Researcher: A lone tryptophan marks this site, sitting in a loop of a nuclear transport factor 2 family protein from Nocardia. The binder is an antibody Fv, numbered sequentially along each chain.

The target sequence is MNYGKAVTAAEAYLKAIDGDDPQRVVDLFADEFTWEDPVGSEPLSDKTVLHQRYASAAGGIRVIQSGPIRGSHGNAAAAPFEFELRLEALGGPKRVRVVNIFTVNDAGLITSMKAYWSPEDIQDI

The starting design is VH: QVQLVESGGGVVQPGRSLRLSCASSGFTYNILDMHWVRQPPGKGLEWVAFILFLLNLKYYSDSVKGRFTISRDNSKNTVYLQMNSLRAEDTALYYCARFGDPDKDHGGLHYWGQGTLVTVSS VL: EIVLTQSPSSLSASVQDRVTITCRASQVVNDRLAWFQQKPGKAPKLLIYAASTLFSGVPSRFRGSGSGTDFTLTISSLQPEDFATYYCQQHMSPKQTFGGGTKVDIK

Here is the predicted structure of the unmutated complex.
């Protein structure tokens, strides 16, 4: 059982997206992974595309609130959090509330990230 | 070289459907936004739909909401506009457009395709 | 929906004239307003964003001004290539809108 590894990965992810270094986010992922954000959209599994995704938002994401990250029996963790998003295409700043589910391998690298949110989770600020 | 290319336009009867495609290439970061803007013959520009790639957020003008769906293929640099229940007033040249690079000196729709013509008539 | 009202809908002018076009928003859009130029058979071209910031490569004779709800595009000395239709556009709301356009014709 990899108690704590998934929680550690989730904490590192929240810290990485709060910065403006997209490679720091990508480095948390295993070579084989799935990234689904939001759940119901087509998953990503290519690190180059993932890097481009976070590079497009570099400096525009600030984690405002991080709820308690919960691990369990196994290699997964649930991370509730909120973030502020500032992108020109959105006009004014937004606050987004999300729950991410992370799954990790034995090395503590993320093999699956699923983000749960919908349009009603986005608020103007 | 940055390029946006629309396709899928044509002549259709009212009540039918069409799917437009917007293929993009040459962008350093392909994951910001895509917009559909239409122009009826001899008339002005009308914004139709917007997708923000980062969050898969989708917005529609009131004139098309419930009939049109914007979507993206993550494995391709392609955005789609599925147009259902077409009406004569949907007749227009349809452009795709996007904001510039995430370099902080861009604040508007800088990149445009050449458009694809949709004609809805009996 | 934020409605943008452009004035005038058309005008005639001579080369070297000063041209002024206005755009009024039905709600506050702060500085989230852009100006576009469109020539027949061509896609629109971005001139001004953030109400007053000249897009790279656009001639300095173009000037945007205003904030909130009232905006102006000024062409200080009209050139032959400036005869076109001009549109304002707001993106304060994700549900964006365009103005009705202003056609600038040669006198």
């Amino acid at each position: 059982m990899n108690y704590g590894k998934a929680v550690t990965a989730a904490e590192a992810y929240l810290k990485a997206i709060d910065g403006d270094d997209p490679q720091r986010v990508v480095d948390l992922f295993a070579d084989e992974f799935t990234w689904e954000d939001p759940v119901g959209s087509e998953p990503l599994s290519d690190k180059t595309v993932l890097h481009q995704r976070y590079a497009s938002a570099a400096g525009g994401i600030r984690v405002i609130q991080s709820g308690p990250i919960r691990g369990s029996h196994g290699n997964a963790a649930a991370a509730p959090f909120e973030f502020e998003l500032r992108l020109e295409a959105l006009g004014g700043p937004k606050r987004v509330r999300v729950v991410n589910i992370f799954t990790v391998n034995d090395a503590g690298l993320i093999t699956s990230m699923k983000a749960y949110w919908s349009p009603e989770d986005i608020q103007d600020i | 070289q940055v390029q946006l290319v629309e396709s899928g336009g044509g002549v259709v009867q009212p009540g039918r459907s069409l799917r437009l495609s917007c293929a993009s290439s040459g962008f350093t970061y392909n994951i910001l936004d895509m917009h559909w803007v239409r122009q009826p013959p001899g008339k002005g520009l009308e914004w139709v739909a917007f997708i923000l790639f980062l969050l898969n957020l989708k917005y529609y003008s009131d004139s098309v909401k419930g009939r049109f769906t914007i979507s993206r293929d993550n494995s391709k640099n392609t955005v789609y506009l599925q147009m259902n229940s077409l009406r004569a007033e949907d007749t227009a040249l349809y452009y795709c457009a996007r904001f510039g690079d995430p370099d902080k000196d861009h604040g508007g729709l800088h990149y445009w395709g050449q458009g694809t013509l949709v004609t809805v008539s009996s | 929906e934020i409605v943008l009202t452009q004035s005038p809908s058309s005008l005639s002018a001579s080369v070297q004239d000063r041209v002024t076009i206005t755009c009024r928003a039905s709600q506050v859009v702060n500085d989230r307003l852009a100006w576009f130029q469109q020539k027949p058979g061509k896609a629109p071209k971005l001139l001004i964003y953030a109400a007053s910031t000249l897009f790279s490569g656009v001639p300095s004779r173009f000037r945007g001004s205003g904030s909130g709800t009232d905006f102006t595009l000024t062409i200080s000395s009209l050139q032959p290539e400036d005869f076109a239709t001009y549109y304002c556009q707001q993106h304060m709301s994700p549900k964006q809108t365009f103005g009705g356009g202003t056609k600038v014709d040669i006198k």

How do they meet?

Modeller: All structures and effects here come from computed predictions, and none is measured. I mark binder residues VH or VL; unmarked residues are the target's. CDR-H2 reaches that tryptophan, W117, along with L85 and the helix carrying R53. CDR-H3 and the VL loops meet the stretch from E88 to G91.

Researcher: Is the interaction likely to be reinforced by VH L32T+L55A?

Modeller: No, it is predicted to stay much as it is. In CDR-H1, VH T32 lies against S56 as the leucine does. In CDR-H2, VH A55 keeps W117 but no longer reaches L85. New contacts from VH L54 to Y54 and VH N74 to R53 may compensate. The starting sequence remains the working design.

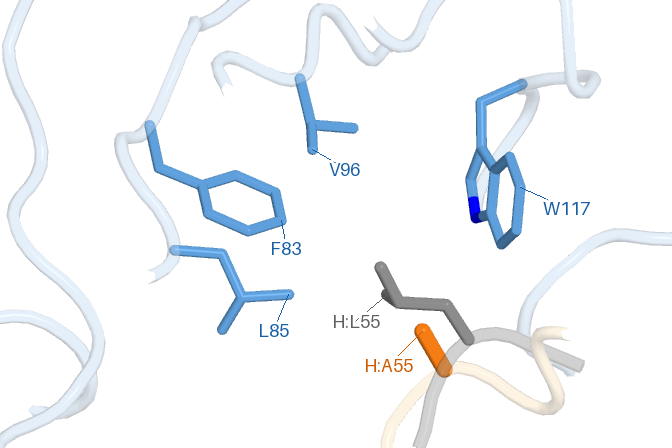
VH L55A near target L85 and W117, with the old side chain gray, the new one orange and target residues blue. Each close-up shows one of several predicted models, with close polar atoms joined by dashes; only those that persist from model to model count as bonds in the text.

Researcher: What verdict would you give VH N56D?

Modeller: Favourable; predicted binding goes up, and this becomes the working design. The CDR-H2 asparagine only grazes S41, while the aspartate grazes both S41 and R53. A negative charge near that arginine plausibly helps, although no salt bridge appears.

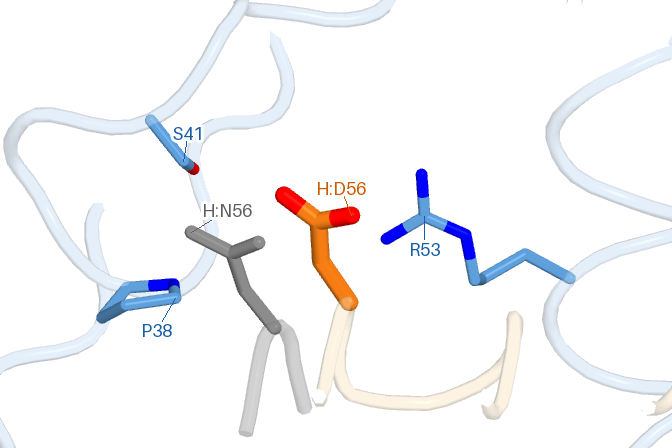
VH N56D with target P38, S41 and R53.

Researcher: Does VH F53L improve or worsen binding?

Modeller: It worsens it in the prediction, so the phenylalanine stays. Its ring rests against Q52 and R53, whereas leucine keeps only the backbone hydrogen bond to R53. VH L54 also loses its hydrogen bond to R53, and framework VH R72 comes near that like charge. A flat ring probably covers these long side chains better than a branched aliphatic group.

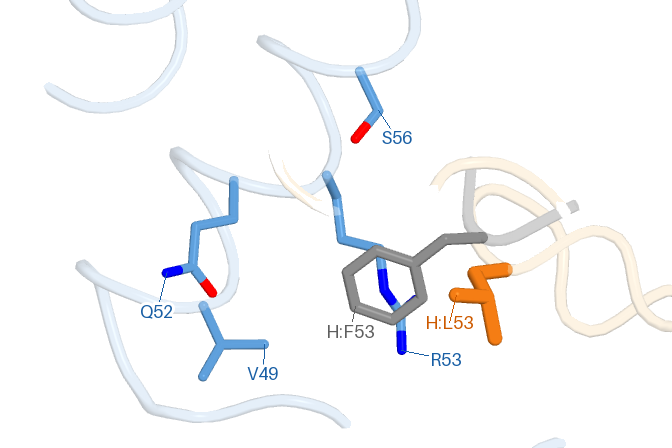
VH F53L beside target Q52, R53 and S56.

Researcher: Does VH L52V+F53Y retain, exceed or fall short of the working design's binding?

Modeller: It is predicted to fall short and is dropped. VH Y53 preserves the ring's contacts, but the shorter VH V52 holds only L90, where leucine also reaches L87. Contact with S56 passes from VH L32 to VH I31 and VH P102, and VH D33 leaves A89. Lost hydrophobic contact is a plausible cause, though the edits are not separated.

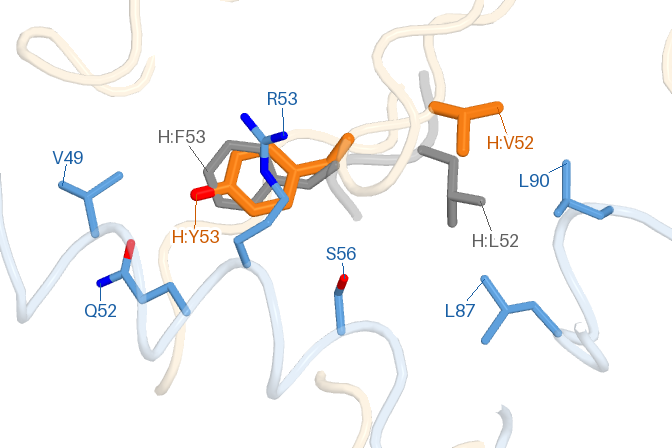
VH L52V+F53Y with target Q52, R53, L87 and L90.

Researcher: True or false: VL M92S changes binding very little.

Modeller: False; predicted binding deteriorates, so methionine is kept. In CDR-L3 it lies against G92, while serine merely brushes L90 and G91. Glycine leaves the target backbone open to contact, and serine is probably too short to cover it.

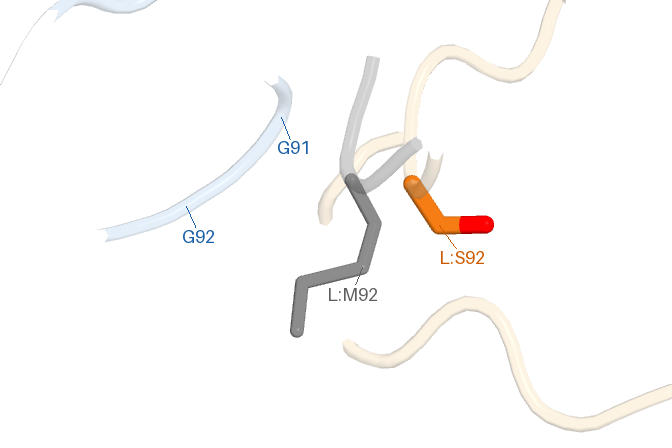
VL M92S next to target G91 and G92.

Researcher: Is binding diminished in the VH F50L+F53W+Y59K variant?

Modeller: Yes, predicted binding is greatly diminished, and none of these CDR-H2 edits is kept. VH L50 loses the phenylalanine's contact with A89, and VH K59 loses the tyrosine's faint touch on L90. The bulkier VH W53 meets V49 and R53, giving up Q52 and the backbone hydrogen bond. VH L57 also leaves W117, and VL H91 stops bonding to E88. The disruption is too widespread to pin on one edit.

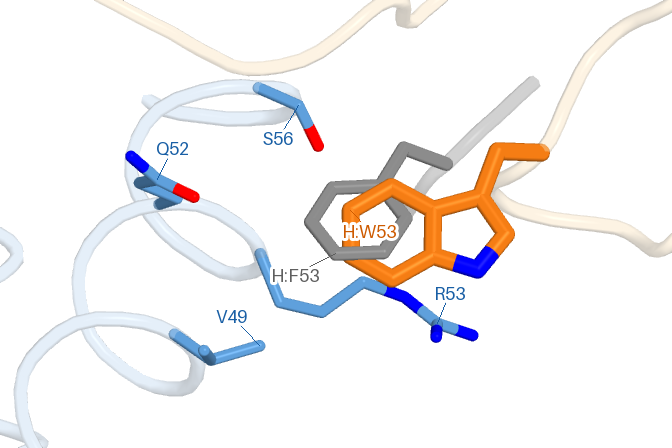
VH F53W among target V49, Q52 and R53.

Researcher: Are VH L54F+D56N and VL M92R together likely to reinforce the interaction?

Modeller: No, it is likely left as is, and the working design stands. VH F54 loses the backbone bond to R53 but extends the leucine's hydrophobic contacts to Y54, I61 and F83. VH N56 gives up the helpful charge, and VL R92 trades contact with G92 for a position near the positive K94. Gains and losses may cancel.

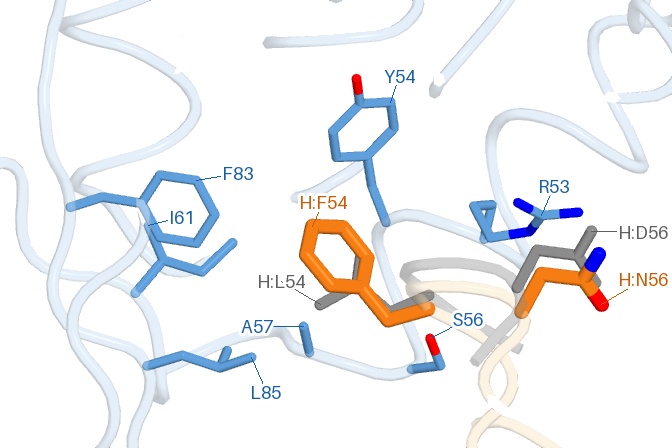
VH L54F+D56N with target R53, Y54, I61, F83 and L85.

Researcher: What is your verdict on VH F50Y+G107E with VL M92N?

Modeller: Strongly unfavourable; predicted binding drops sharply, so the variant is discarded. VH Y50 still meets A89. In CDR-H3, VH G107 grazes E88, but the glutamate finds no stable contact, perhaps because the acids repel. VL N92 only skims G91 and G92, echoing the serine. Each edit's share is unknown.

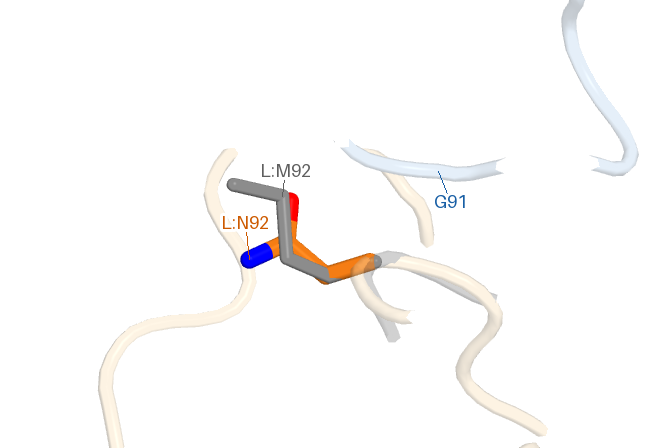
VL M92N near target G91, with the old binder laid onto the new pose.

Researcher: Can you tell me whether VH N30T+F50L+F53Y improves or worsens binding?

Modeller: The prediction is worse, and the working design is unchanged. In CDR-H1, VH T30 firms up a faint contact with Q52, but VH Y53 loses Q52 while keeping R53. VH L50 has only a loose hold on A89. VH Y59 and VL P94 gain contact with L90, apparently too little to make up for this.

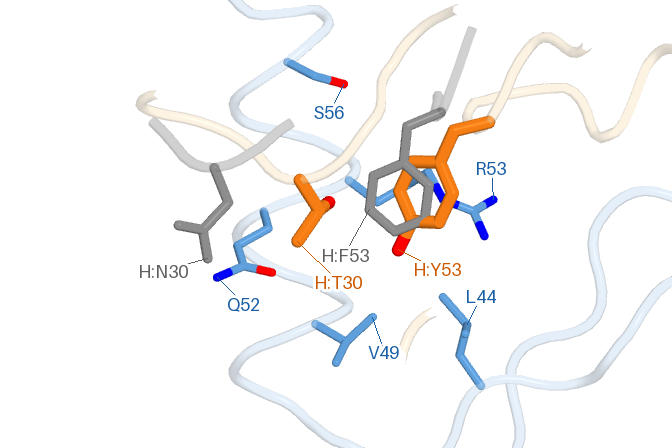
VH N30T+F53Y with target Q52, R53 and S56.

Researcher: Does VH P102E with VL R32Q retain, exceed or fall short of the working design?

Modeller: It falls far short in predicted binding and is set aside. Beforehand, VH P102 in CDR-H3 rests on A58, and VL R32 in CDR-L1 lies against G91 and hydrogen-bonds to its backbone. The variant cannot be placed reliably on the target, so its contacts offer no explanation.

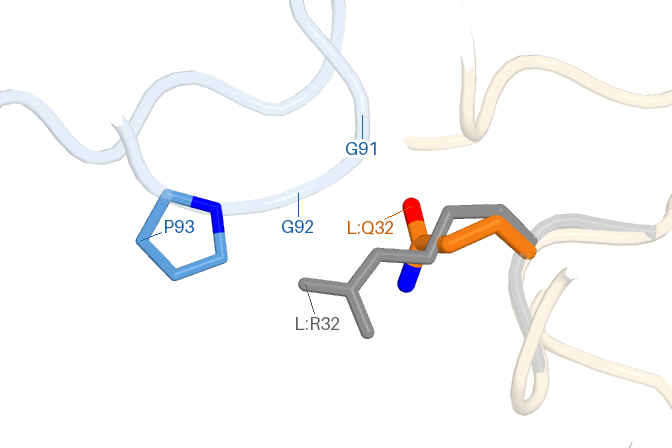
VL R32Q near target G91, G92 and P93, with the variant laid onto the earlier design's pose.

Researcher: True or false: VH L54F with VL R32Y changes binding very little.

Modeller: False; predicted binding improves, and both edits enter the working design. VH F54 keeps the leucine's contacts, including the backbone bond to R53, and adds Y54 and I61. VL Y32 gives up the arginine's hydrogen bond but spreads over both G91 and G92. One ring seems to fill a hydrophobic recess and the other to cover flat backbone, though neither is tested alone.

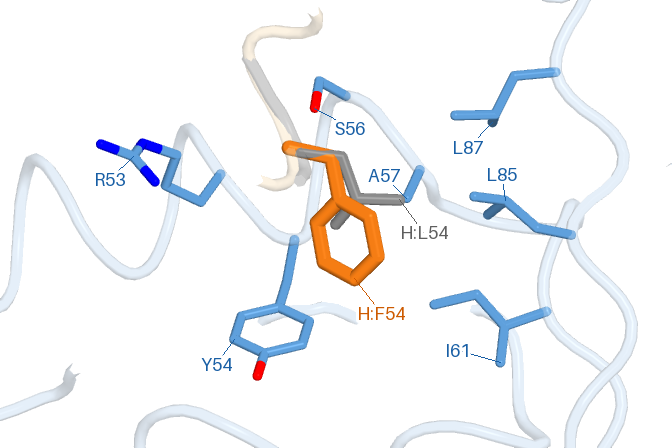
VH L54F among target R53, Y54, A57, I61 and L85.

Researcher: Is binding diminished with VH F50L+D56Y+P102M?

Modeller: Yes, it is predicted to be, so these edits go no further. VH L50 again loosens its hold on A89. VH Y56 gives up the acid's light contacts around S41 and only brushes R53. VH M102 leaves S56, where the proline now rests, and just grazes A58. New contacts with E88 and L90 do not appear to offset these losses.

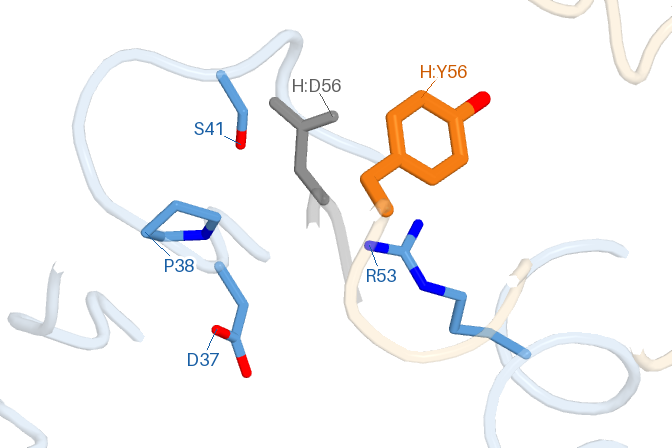
VH D56Y with target D37, P38, S41 and R53.

Researcher: Is VH Y29H+P102F likely to reinforce the interaction?

Modeller: No, predicted binding is about level, and the working design stays. In CDR-H1, VH H29 loses the tyrosine's contact with A55 and only skims Q52. VH F102 exchanges contact with S56 for a backbone hydrogen bond to E88, while the bonds from VH F54 to R53 and VL H91 to E88 disappear. The contacts do not explain why so much change costs so little.

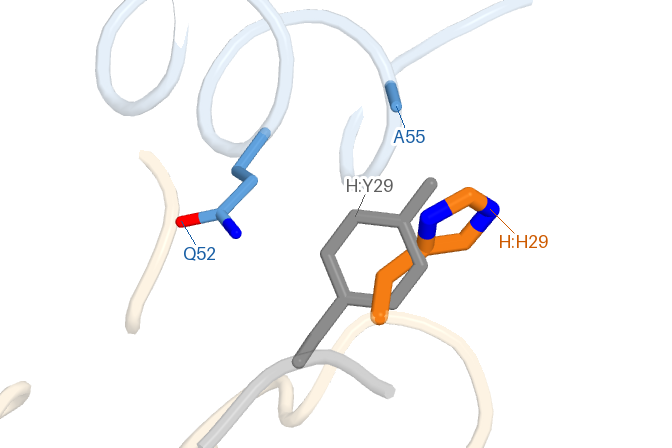
VH Y29H near target Q52 and A55.

Researcher: What verdict would you give VH D56N+L57Y with VL H91K?

Modeller: Unfavourable; predicted binding goes down, and nothing is carried forward. VH N56 hydrogen-bonds to S41 but lacks the charge. VH Y57 moves to P119, abandoning the leucine's hydrophobic partners W117 and I122. In CDR-L3, VL K91 lies against G91 and loses the histidine's bond to the E88 backbone, although VH H106 picks up E88. Any of these edits could contribute.

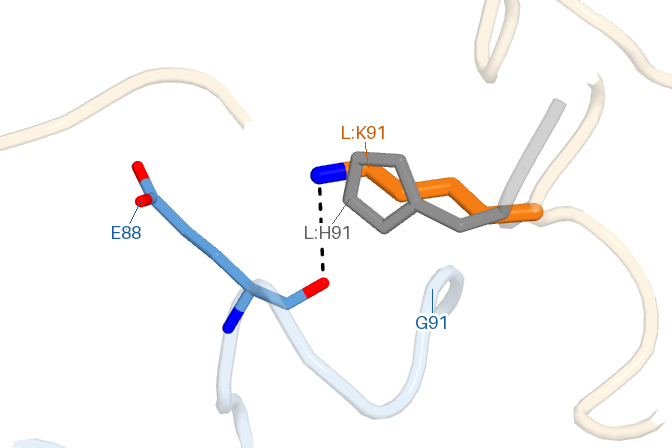
VL H91K with target E88 and G91.

Researcher: Does VL M92R alone improve or worsen binding?

Modeller: Neither; it looks neutral in the prediction, so methionine remains. Both residues make a backbone-to-backbone hydrogen bond with G92 in this setting. Arginine also lies against G92, but brings its charge near K94, and VL H91 loses some contact with E88. Given the serine result, side-chain length may matter more here than charge.

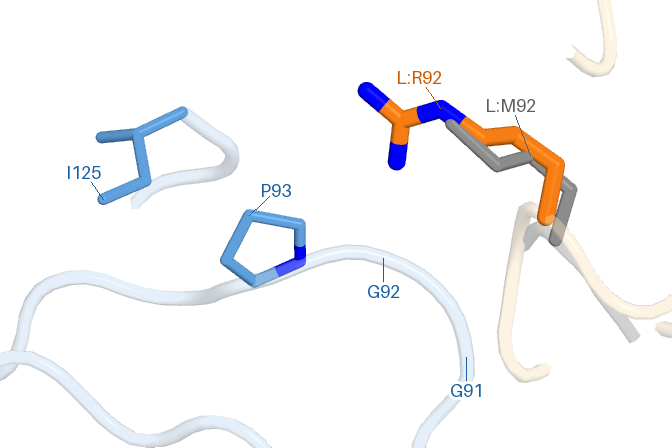
VL M92R beside target G91, G92 and P93.

Researcher: Does VH G100S+H106P+G107T retain, exceed or fall short of the working design?

Modeller: It exceeds it in predicted binding and becomes the working design. These CDR-H3 edits converge on E88, which previously gets only a graze from the histidine and nothing steady from the glycines. Now VH S100 brushes it, VH P106 presses against it, and VH T107 hydrogen-bonds to it through the backbone. VL P94 gains L90, while VL H91 releases E88 and VH F54 loses its bond to R53. Replacing glycines and adding proline may stiffen the loop around the glutamate, but the credit is shared.

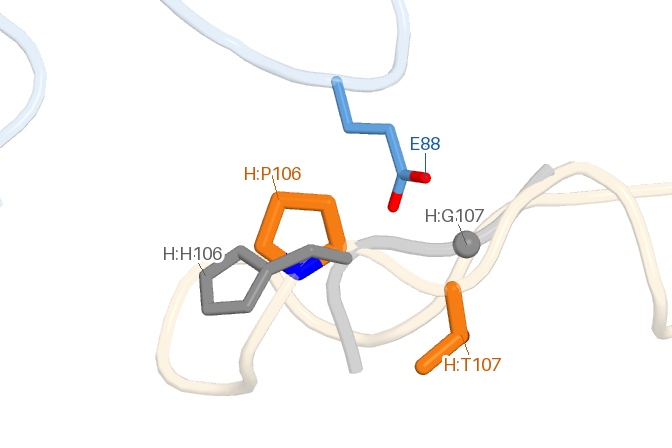
VH H106P+G107T at target E88, with the old binder laid onto the new pose.

Researcher: True or false: VH L55M+P102K changes binding very little.

Modeller: False; predicted binding deteriorates, and the variant is not kept. VH M55 meets W117 just as leucine does. VH K102 leaves S56 to hydrogen-bond with the A58 backbone, and VH P106 loses E88. Removing the proline may unsettle CDR-H3, though an earlier variant tolerates phenylalanine there and the methionine's effect is not isolated.

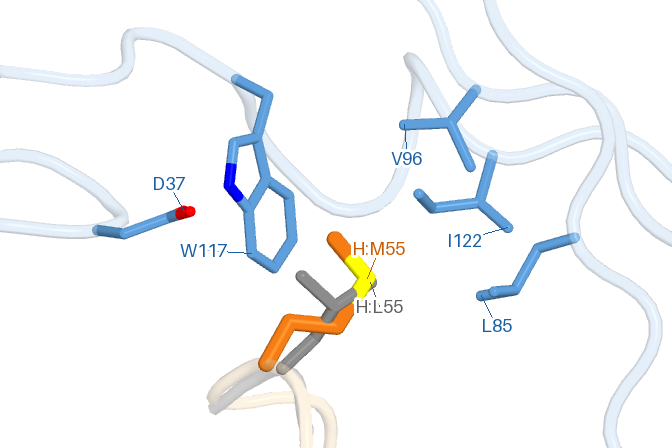
VH L55M near target L85, W117 and I122.

Researcher: Which design is best overall?

Modeller: The one carrying VH L54F+N56D+G100S+H106P+G107T and VL R32Y. It has a confidently modelled interface and is predicted to bind far better than the start.

Its sequence is VH: QVQLVESGGGVVQPGRSLRLSCASSGFTYNILDMHWVRQPPGKGLEWVAFILFFLDLKYYSDSVKGRFTISRDNSKNTVYLQMNSLRAEDTALYYCARFSDPDKDPTGLHYWGQGTLVTVSS VL: EIVLTQSPSSLSASVQDRVTITCRASQVVNDYLAWFQQKPGKAPKLLIYAASTLFSGVPSRFRGSGSGTDFTLTISSLQPEDFATYYCQQHMSPKQTFGGGTKVDIK

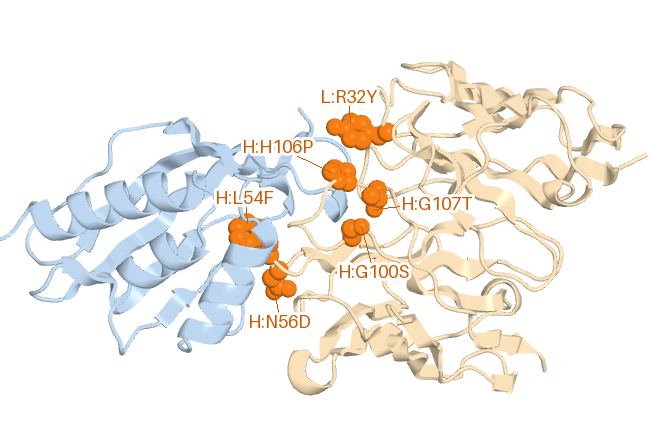
The whole final complex, with the target pale blue, the binder pale orange and side chains that differ from the start as orange spheres.

Researcher: What does this target want from a binder?

Modeller: The predictions favour a largely hydrophobic CDR-H2: phenylalanine at VH 53 against Q52 and R53, at VH 54 among Y54, A57, I61 and L85, and at VH 50 over A89. Leucines at VH 52 and VH 57 cover L90 and the W117 and I122 patch, with an acid at VH 56 nearby. Around E88 they favour a CDR-H3 with proline at VH 106 and backbone hydrogen bonds from VH T107 and VH G108. Over G91 and G92 they favour tyrosine at VL 32 and a long side chain at VL 92.

They argue against leucine at VH 53 and serine at VL 92. Less certainly, because these edits come in combinations, they discourage shrinking VH 50 or VH 52, enlarging VH 53, charging VH 102, or placing an acid at VH 107 beside E88.